Student: What stands out at this site on the DUF3343 domain-containing protein from Intestinibacter?

Tutor: A proline on a strand, where several nanobody side chains gather. The structures and outcomes we discuss are all computed, with nothing measured at the bench.

Student: Here is the target: MNEMYIISFNSTHQAIKCDKVFGKNEMDYAVLPTPREITQSCGISIKFSIENIDNVKEIIDENQIEYKGMYKIFKQDGKKQVEEIN

And the starting nanobody, numbered sequentially along its chain: QVQLQESGGGLVQAGGSLRLSCAVSGIIFSESFAYWYRQAPGKQRELVAIIYEDGGTTYADSAKGRFTISRDNTKNTVYLQMDNLKPEDTAVYYCNAGDYWQQYWGQGTQVTVSS

Predicted starting complex, target first:
């Protein structure tokens, strides 16, 4: 599909913490640079599978990971678009 | 086909420097972002640095102030300059490059820092 989902963070520390926690829990994830469209964010984001969003939120809450938001990245007319999800 | 080839690793004494290179072919490198990761034996892989397509950079705390990621779009190459190396920097270093929909990994290059 031409869409994907990321978590963005207010600090590099929280992004790296999330990376470590997701790695320990063997989550299906990847580290990505934060799209420039997401302002006031550290440069590190975490890609996740939308079908796992409830588990992702649970892991984040259990480990007290602070994040800025969750976003969808997709292409529309050949252009990258970034929309916050909730 | 996409190929990422790391080089520049080796054995170095603590306090020394190394420069890693990752040559990228098979993608439009100027439109790609790139990363360096490392993995020490028995440890989880960790991010070291990211460089964006426009040259902006982000570093993990462990790398800040000692390591510098850079790129040369005319050579399709990403670099990691590592200064003031410490034994805890011993790891296999991997490059990764691509875009938001597809990223590719290199084979890794060993860095060993002796005390």
């Amino acid at each position: 599909m031409n869409e994907m989902y990321i978590i963005s963070f207010n600090s590099t520390h929280q992004a790296i913490k999330c990376d470590k926690v997701f790695g320990k829990n063997e989550m299906d994830y990847a580290v990505l640079p934060t799209p420039r469209e997401i302002t006031q964010s550290c440069g590190i984001s975490i890609k996740f599978s939308i079908e796992n969003i409830d588990n992702v939120k649970e892991i984040i809450d259990e480990n007290q990971i602070e994040y800025k938001g969750m976003y969808k990245i997709f292409k529309q007319d050949g252009k990258k678009q970034v929309e916050e999800i909730n | 086909q996409v190929q990422l080839q790391e080089s520049g690793g080796g054995l170095v004494q603590a306090g020394g420097s190394l420069r890693l290179s990752c040559a990228v072919s098979g993608i439009i490198f100027s439109e790609s972002f790139a990363y360096w990761y490392r993995q020490a034996p028995g440890k989880q892989r960790e991010l070291v640095a990211i460089i964006y397509e426009d040259g902006g950079t982000t570093y993990a705390d462990s790398a800040k102030g000692r390591f510098t990621i850079s790129r040369d779009n005319t050579k399709n190459t990403v670099y990691l300059q590592m200064d003031n190396l410490k034994p805890e920097d011993t790891a296999v270093y991997y490059c990764n490059a691509g875009d938001y929909w597809q990223q590719y990994w290199g084979q890794g290059t060993q860095v060993t820092v002796s005390s």

How do they meet?

Tutor: That proline is the target's Pro33. The binder's Phe33, Tyr35, Ile50, Tyr52 and Tyr100 surround it, while its Asp54 forms a salt bridge with the target's Arg36. Every substitution is in the binder.

Student: With tyrosine in place of Phe33 and proline in place of Ile50, would predicted binding get stronger?

Tutor: No, it would weaken. The tyrosine keeps the contacts with the target's Leu32 and Pro33, while position 50 shifts from Pro33 to the target's Ile44. Proline may strain the binder's strand. We keep the starting design.

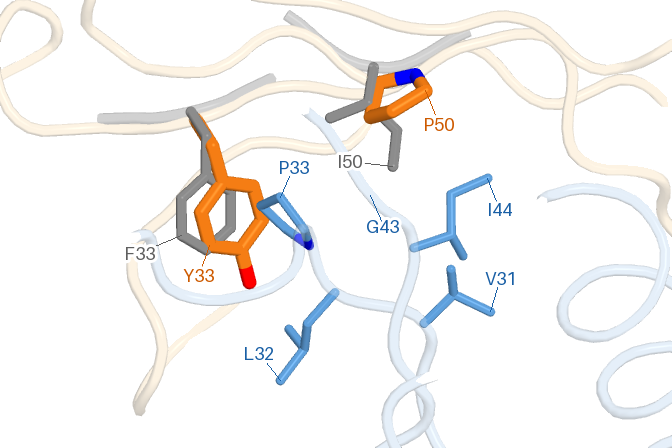
Tyrosine in place of Phe33 and proline in place of Ile50 near the target's Leu32, Pro33 and Ile44, with old side chains gray, new ones orange and target residues blue. Only one of the repeated predictions is pictured each time, with dashes for its possible hydrogen bonds; only those that persist from model to model count as bonds in the text.

Student: Leucine in place of Phe33, proline in place of Asp54: keep or toss?

Tutor: Toss; predicted binding worsens. Leucine reaches the target's Pro33 but not Leu32, and uncharged proline gives up the Arg36 salt bridge. The binder's Tyr35 also loses its hydrogen bond to the target's Val31 backbone.

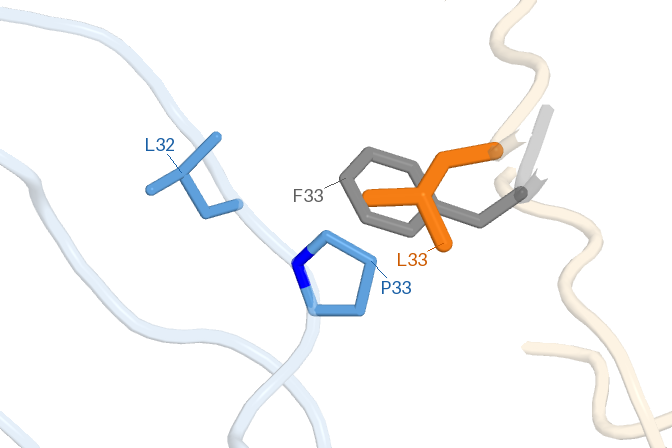
Leucine in place of Phe33, beside the target's Leu32 and Pro33.

Student: What comes of serine in place of Phe33 with tyrosine in place of Trp101?

Tutor: Decline, and a large predicted one. The old rings lie against the target's Leu32, Pro33, Ile73 and nearby residues. With smaller replacements, no reliable pose emerges, so new contacts can't be read.

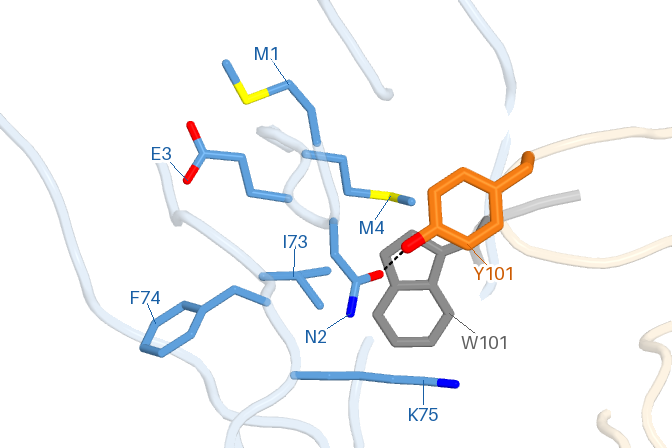
Tyrosine in place of Trp101, near the target's Asn2, Ile73 and Lys75.

Student: How does leucine in place of Phe33 with asparagine in place of Tyr52 rank against the best design so far?

Tutor: The starting design is predicted to bind more strongly. Leucine again misses the target's Leu32. Asparagine still touches Pro33 but lacks tyrosine's hydrogen bond to the target's Gly43 backbone, perhaps being too short.

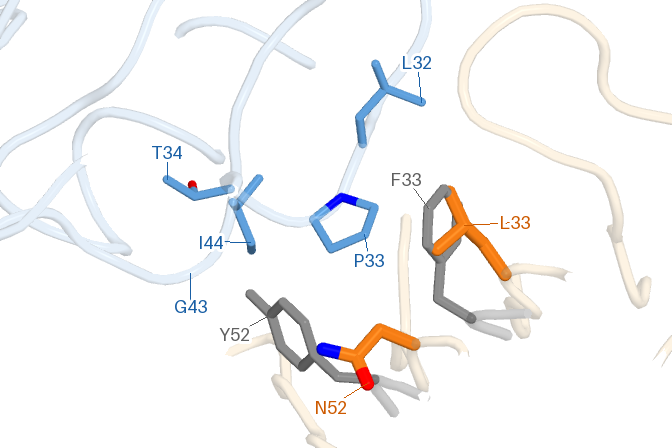
Asparagine in place of Tyr52 and leucine in place of Phe33, around the target's Leu32, Pro33 and Gly43.

Student: Is serine in place of Thr58 with threonine in place of Trp101 likely to harm binding?

Tutor: Yes, likely harmful. Serine, lacking threonine's methyl group, only grazes the target's Ile44. Position 101 trades a broad patch for a faint touch on the target's Met1.

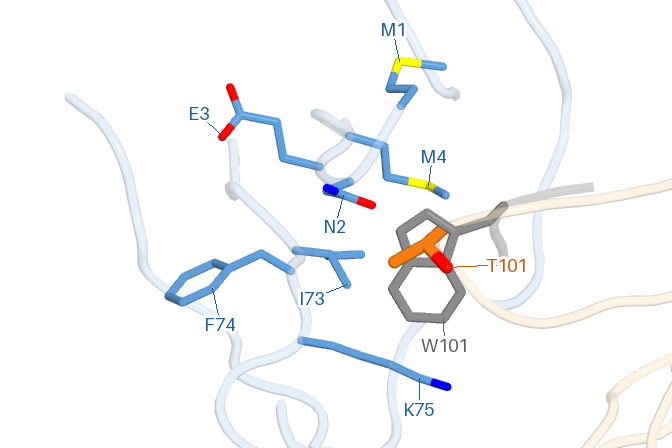
Threonine in place of Trp101, near the target's Met1, Asn2 and Ile73.

Student: Would isoleucine in place of Thr58 and aspartate in place of Trp101 strengthen predicted binding?

Tutor: Yes, and this becomes the best design so far. Isoleucine covers the target's Gly43 as well as Ile44, plausibly a better nonpolar fit. Aspartate leaves tryptophan's patch for the target's Met1. The binder's Glu46 gains a salt bridge to the target's Lys20, and its Tyr100 a backbone hydrogen bond to the target's Lys47. Neither substitution can claim sole credit.

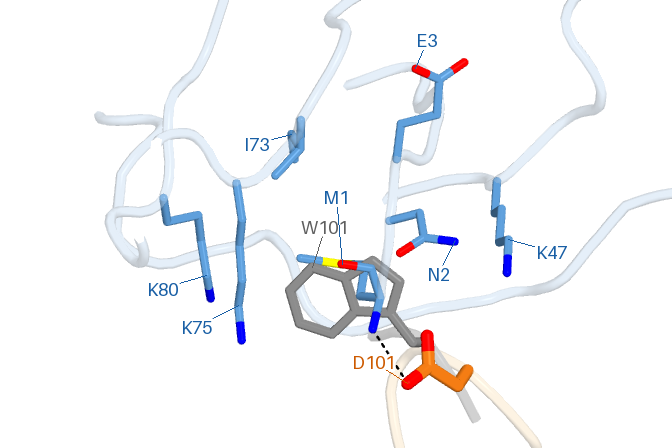
Aspartate in place of Trp101, near the target's Met1, Lys47 and Lys80.

Student: Tryptophan in place of Phe33, phenylalanine in place of Tyr52: keep or toss?

Tutor: Toss; predicted binding worsens sharply. Both rings keep their packing at the target's Pro33, but phenylalanine has no hydroxyl for the Gly43 hydrogen bond. Tryptophan's bulk may also fit poorly.

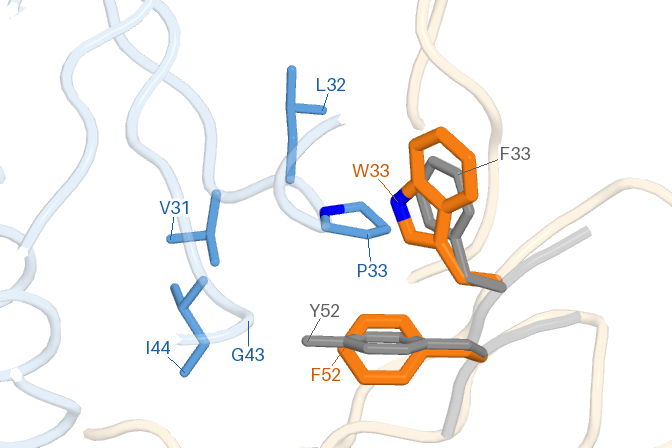
Phenylalanine in place of Tyr52 and tryptophan in place of Phe33, around the target's Leu32, Pro33 and Gly43.

Student: A verdict on threonine in place of Ile28 with asparagine in place of Gly56?

Tutor: Decline, by prediction. Neither position touches the target consistently before or after, so contacts don't explain it.

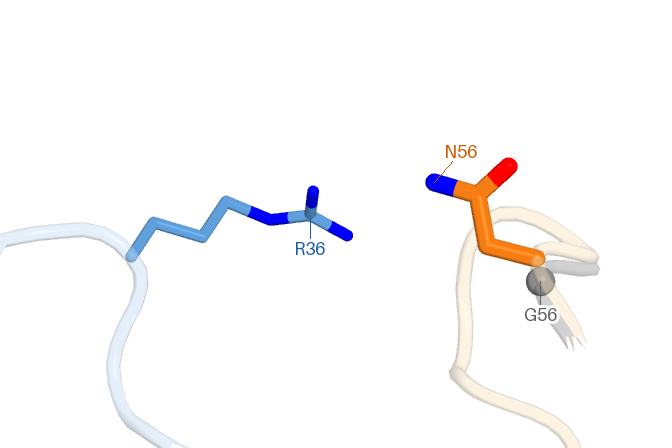
Asparagine in place of Gly56, with the target's Arg36.

Student: Which binds more strongly, the best design so far or one with tryptophan in place of Phe33 and phenylalanine in place of Tyr59?

Tutor: The best so far is predicted to. Tryptophan keeps the target's Leu32 and Pro33, and either ring at 59 just brushes its Thr12. The binder's Tyr100 loses the target's Pro35, possibly nudged by the bulkier tryptophan.

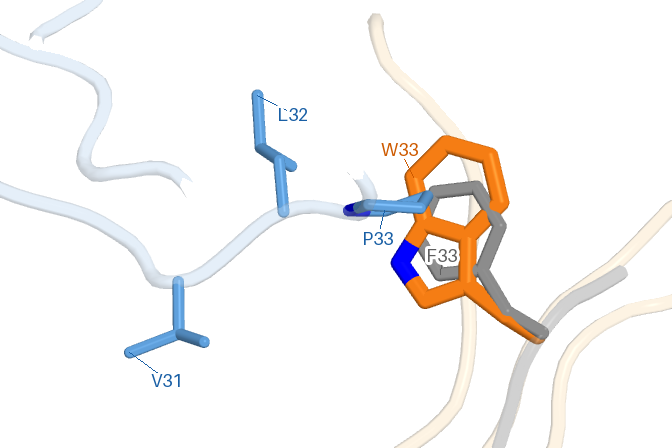
Tryptophan in place of Phe33, beside the target's Val31, Leu32 and Pro33.

Student: Is proline in place of Ile50 with glutamate in place of Asp99 likely to hurt?

Tutor: Yes, likely very harmful. Ile50 now rests on the target's Ile44, which proline hardly reaches. Glutamate loses a faint contact with the target's Leu32. Although the binder's Tyr35 gains contacts, its Gln44 and Glu46 both let go of the target's Lys20.

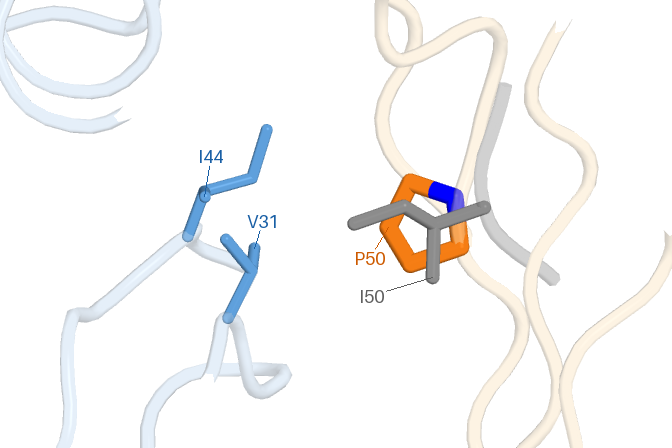
Proline in place of Ile50, near the target's Val31 and Ile44.

Student: With valine in place of Ile58 and arginine in place of Tyr100, would predicted binding get stronger?

Tutor: No, it would weaken. Valine holds the target's Ile44 but exchanges Gly43 for Thr12. Arginine preserves the backbone hydrogen bonds yet stops packing against the target's Pro33, which may prefer a flat ring.

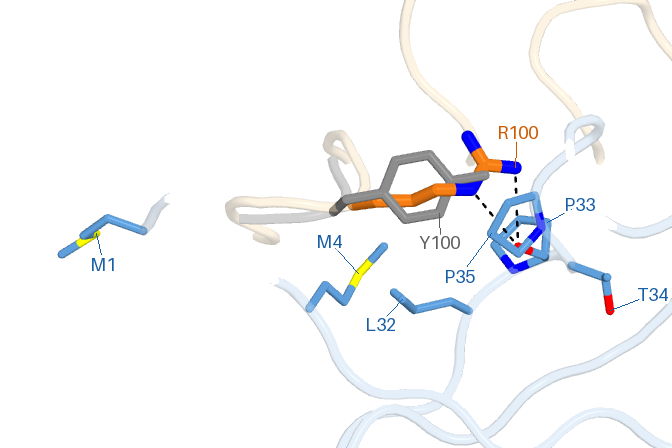
Arginine in place of Tyr100, near the target's Met4, Leu32 and Pro33.

Student: Aspartate in place of Tyr52, histidine in place of Gln103: keep or toss?

Tutor: Keep; predicted binding improves, so we build on this design. Aspartate stays against the target's Pro33 and trades the Gly43 hydrogen bond for a salt bridge with Arg36. Histidine drops glutamine's hydrogen bond to the target's Val31, and the binder's Tyr100 loses its own to Pro33. The charge pairing is a plausible benefit, though this round doesn't isolate it.

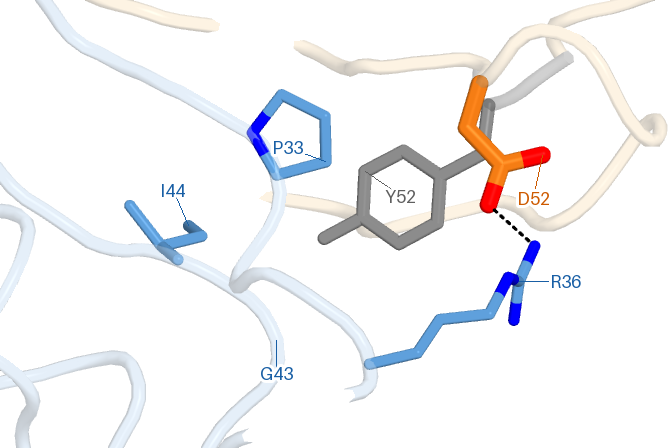
Aspartate in place of Tyr52, near the target's Pro33, Arg36 and Gly43.

Student: Methionine in place of Phe33 with glutamine in place of Tyr100?

Tutor: Decline, predicted to be steep. Both old rings lean on the target's Leu32, and Tyr100 also covers its Met1 and Met4. With flexible chains instead, the pose is too uncertain to interpret.

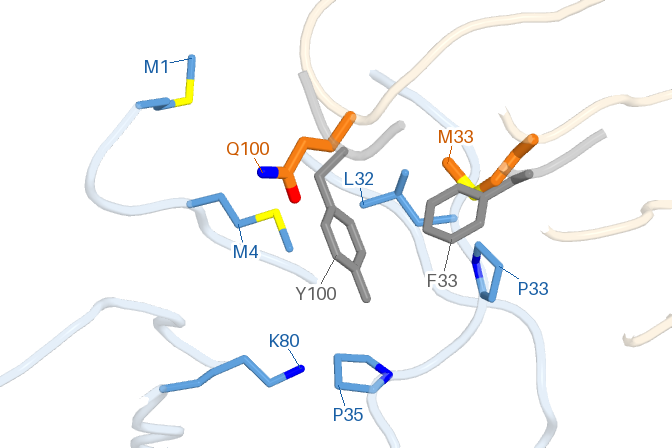
Glutamine in place of Tyr100 and methionine in place of Phe33, around the target's Met4, Leu32 and Pro33.

Student: How does leucine in place of Tyr100 with asparagine in place of Asp101 rank?

Tutor: The best design so far is predicted to bind far more strongly. Leucine retains the target's Met4 and Leu32 but loses Met1. Asp101 by now forms a salt bridge with the target's Lys47, which neutral asparagine cannot replace.

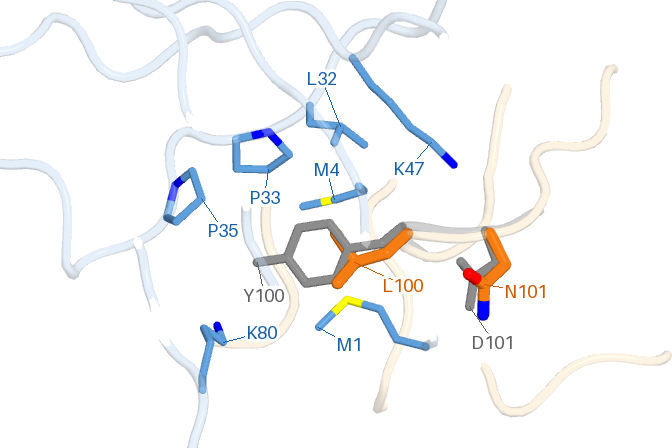
Leucine in place of Tyr100 and asparagine in place of Asp101, near the target's Met4, Leu32 and Lys47.

Student: Is tryptophan in place of Tyr35 with aspartate in place of Tyr100 likely to harm binding?

Tutor: Yes, likely severely. The binder adopts a different pose: tryptophan abandons the target's Val31, and aspartate leaves Met4 and Leu32 to hydrogen-bond with the target's Thr12. A charge probably suits that nonpolar patch poorly.

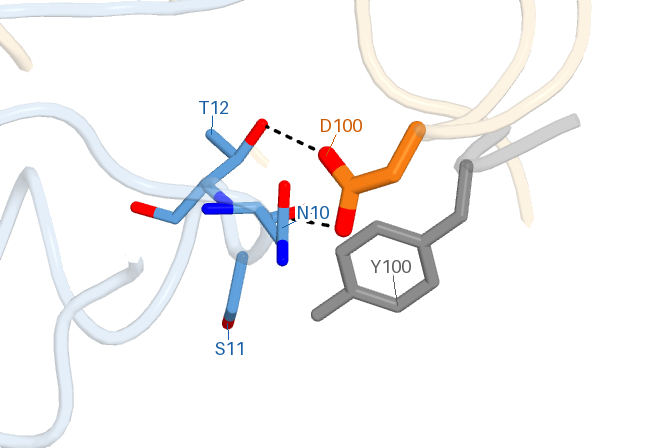
Aspartate in place of Tyr100 near the target's Ser11 and Thr12, with the old binder laid onto the new pose.

Student: On the current design, would threonine in place of Ile28 and asparagine in place of Gly56 strengthen predicted binding?

Tutor: Yes, and both carry forward. Threonine makes no lasting contact, and asparagine now just brushes the target's Arg36, which explains little. The same pair fared worse earlier, so its effect may depend on the surrounding sequence.

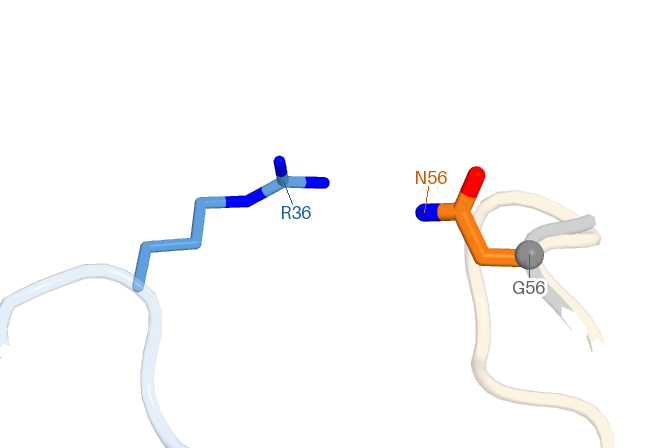
Asparagine in place of Gly56, alongside the target's Arg36.

Student: Threonine in place of Ile58, tryptophan in place of Asp101: keep or toss?

Tutor: Toss; predicted binding worsens. Threonine keeps the target's Ile44 but loses Gly43, and tryptophan swaps the Lys47 salt bridge for contact with the target's Met1. The binder's Asp54 also loses its bridge to Arg36.

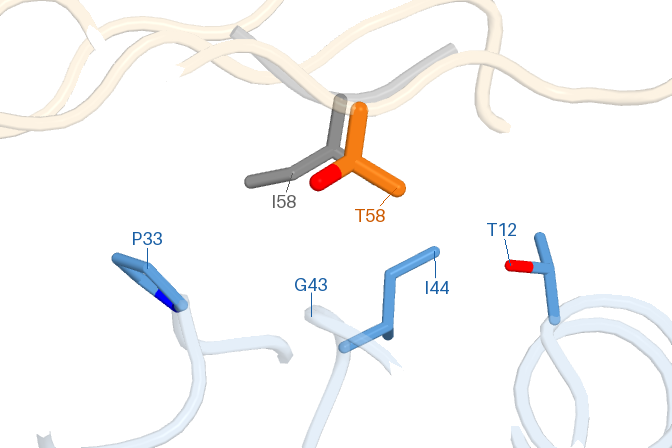
Threonine in place of Ile58, near the target's Gly43 and Ile44.

Student: A verdict on tryptophan in place of Asp101 with glutamine in place of His103?

Tutor: Decline, as modelled. Glutamine regains the hydrogen bond to the target's Val31, and tryptophan lies against its Asn2 and Lys75. The Lys47 salt bridge disappears again, suggesting that charge matters more than bulk here.

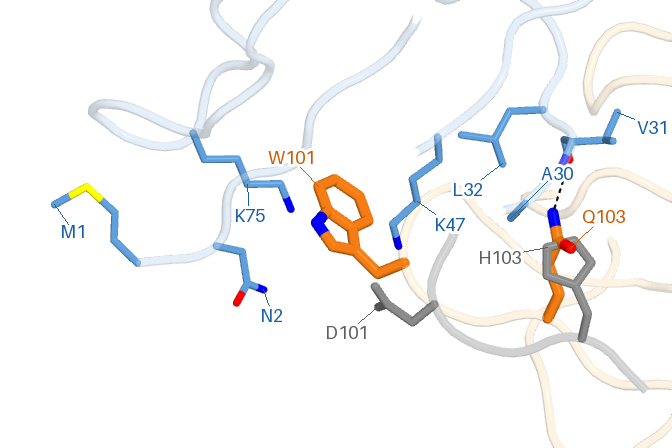
Tryptophan in place of Asp101 and glutamine in place of His103, near the target's Asn2, Val31 and Lys47.

Student: Which design is best overall?

Tutor: The one carrying Thr28, Asp52, Asn56, Ile58, Asp101 and His103. It has a confidently modelled interface and is predicted to bind far better than the start: QVQLQESGGGLVQAGGSLRLSCAVSGITFSESFAYWYRQAPGKQRELVAIIDEDGNTIYADSAKGRFTISRDNTKNTVYLQMDNLKPEDTAVYYCNAGDYDQHYWGQGTQVTVSS

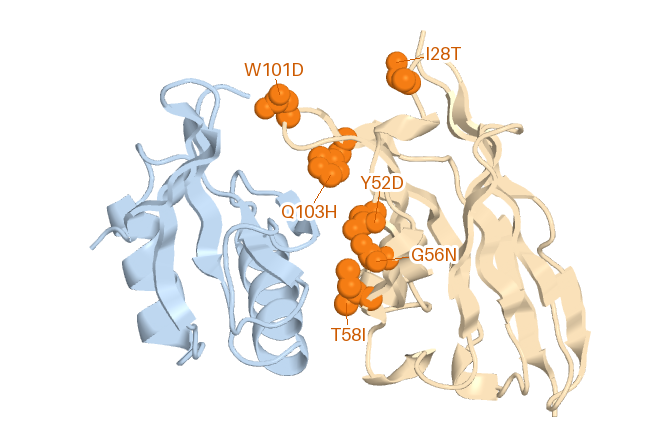
The final complex, with the target pale blue, the binder pale orange and side chains that differ from the start as orange spheres.

Student: So what does this target want?

Tutor: The predictions favor a nonpolar center: the binder's Phe33 and Tyr100 over the target's Leu32, Pro33 and Met4, Tyr35 hydrogen-bonded to the target's Val31 backbone, and isoleucines at 50 and 58 against its Ile44.

Around that, they favor acids facing the target's positive charges: Glu46 at Lys20, Asp54 at Arg36 and Asp101 at Lys47. Asp52 stays against Pro33, though its own salt bridge is absent from the final model.

They disfavor replacing Phe33 or Tyr100, putting proline at 50 or 54, shrinking Ile58 and removing the charge at 101. Since substitutions come in pairs, each single-position preference remains an inference.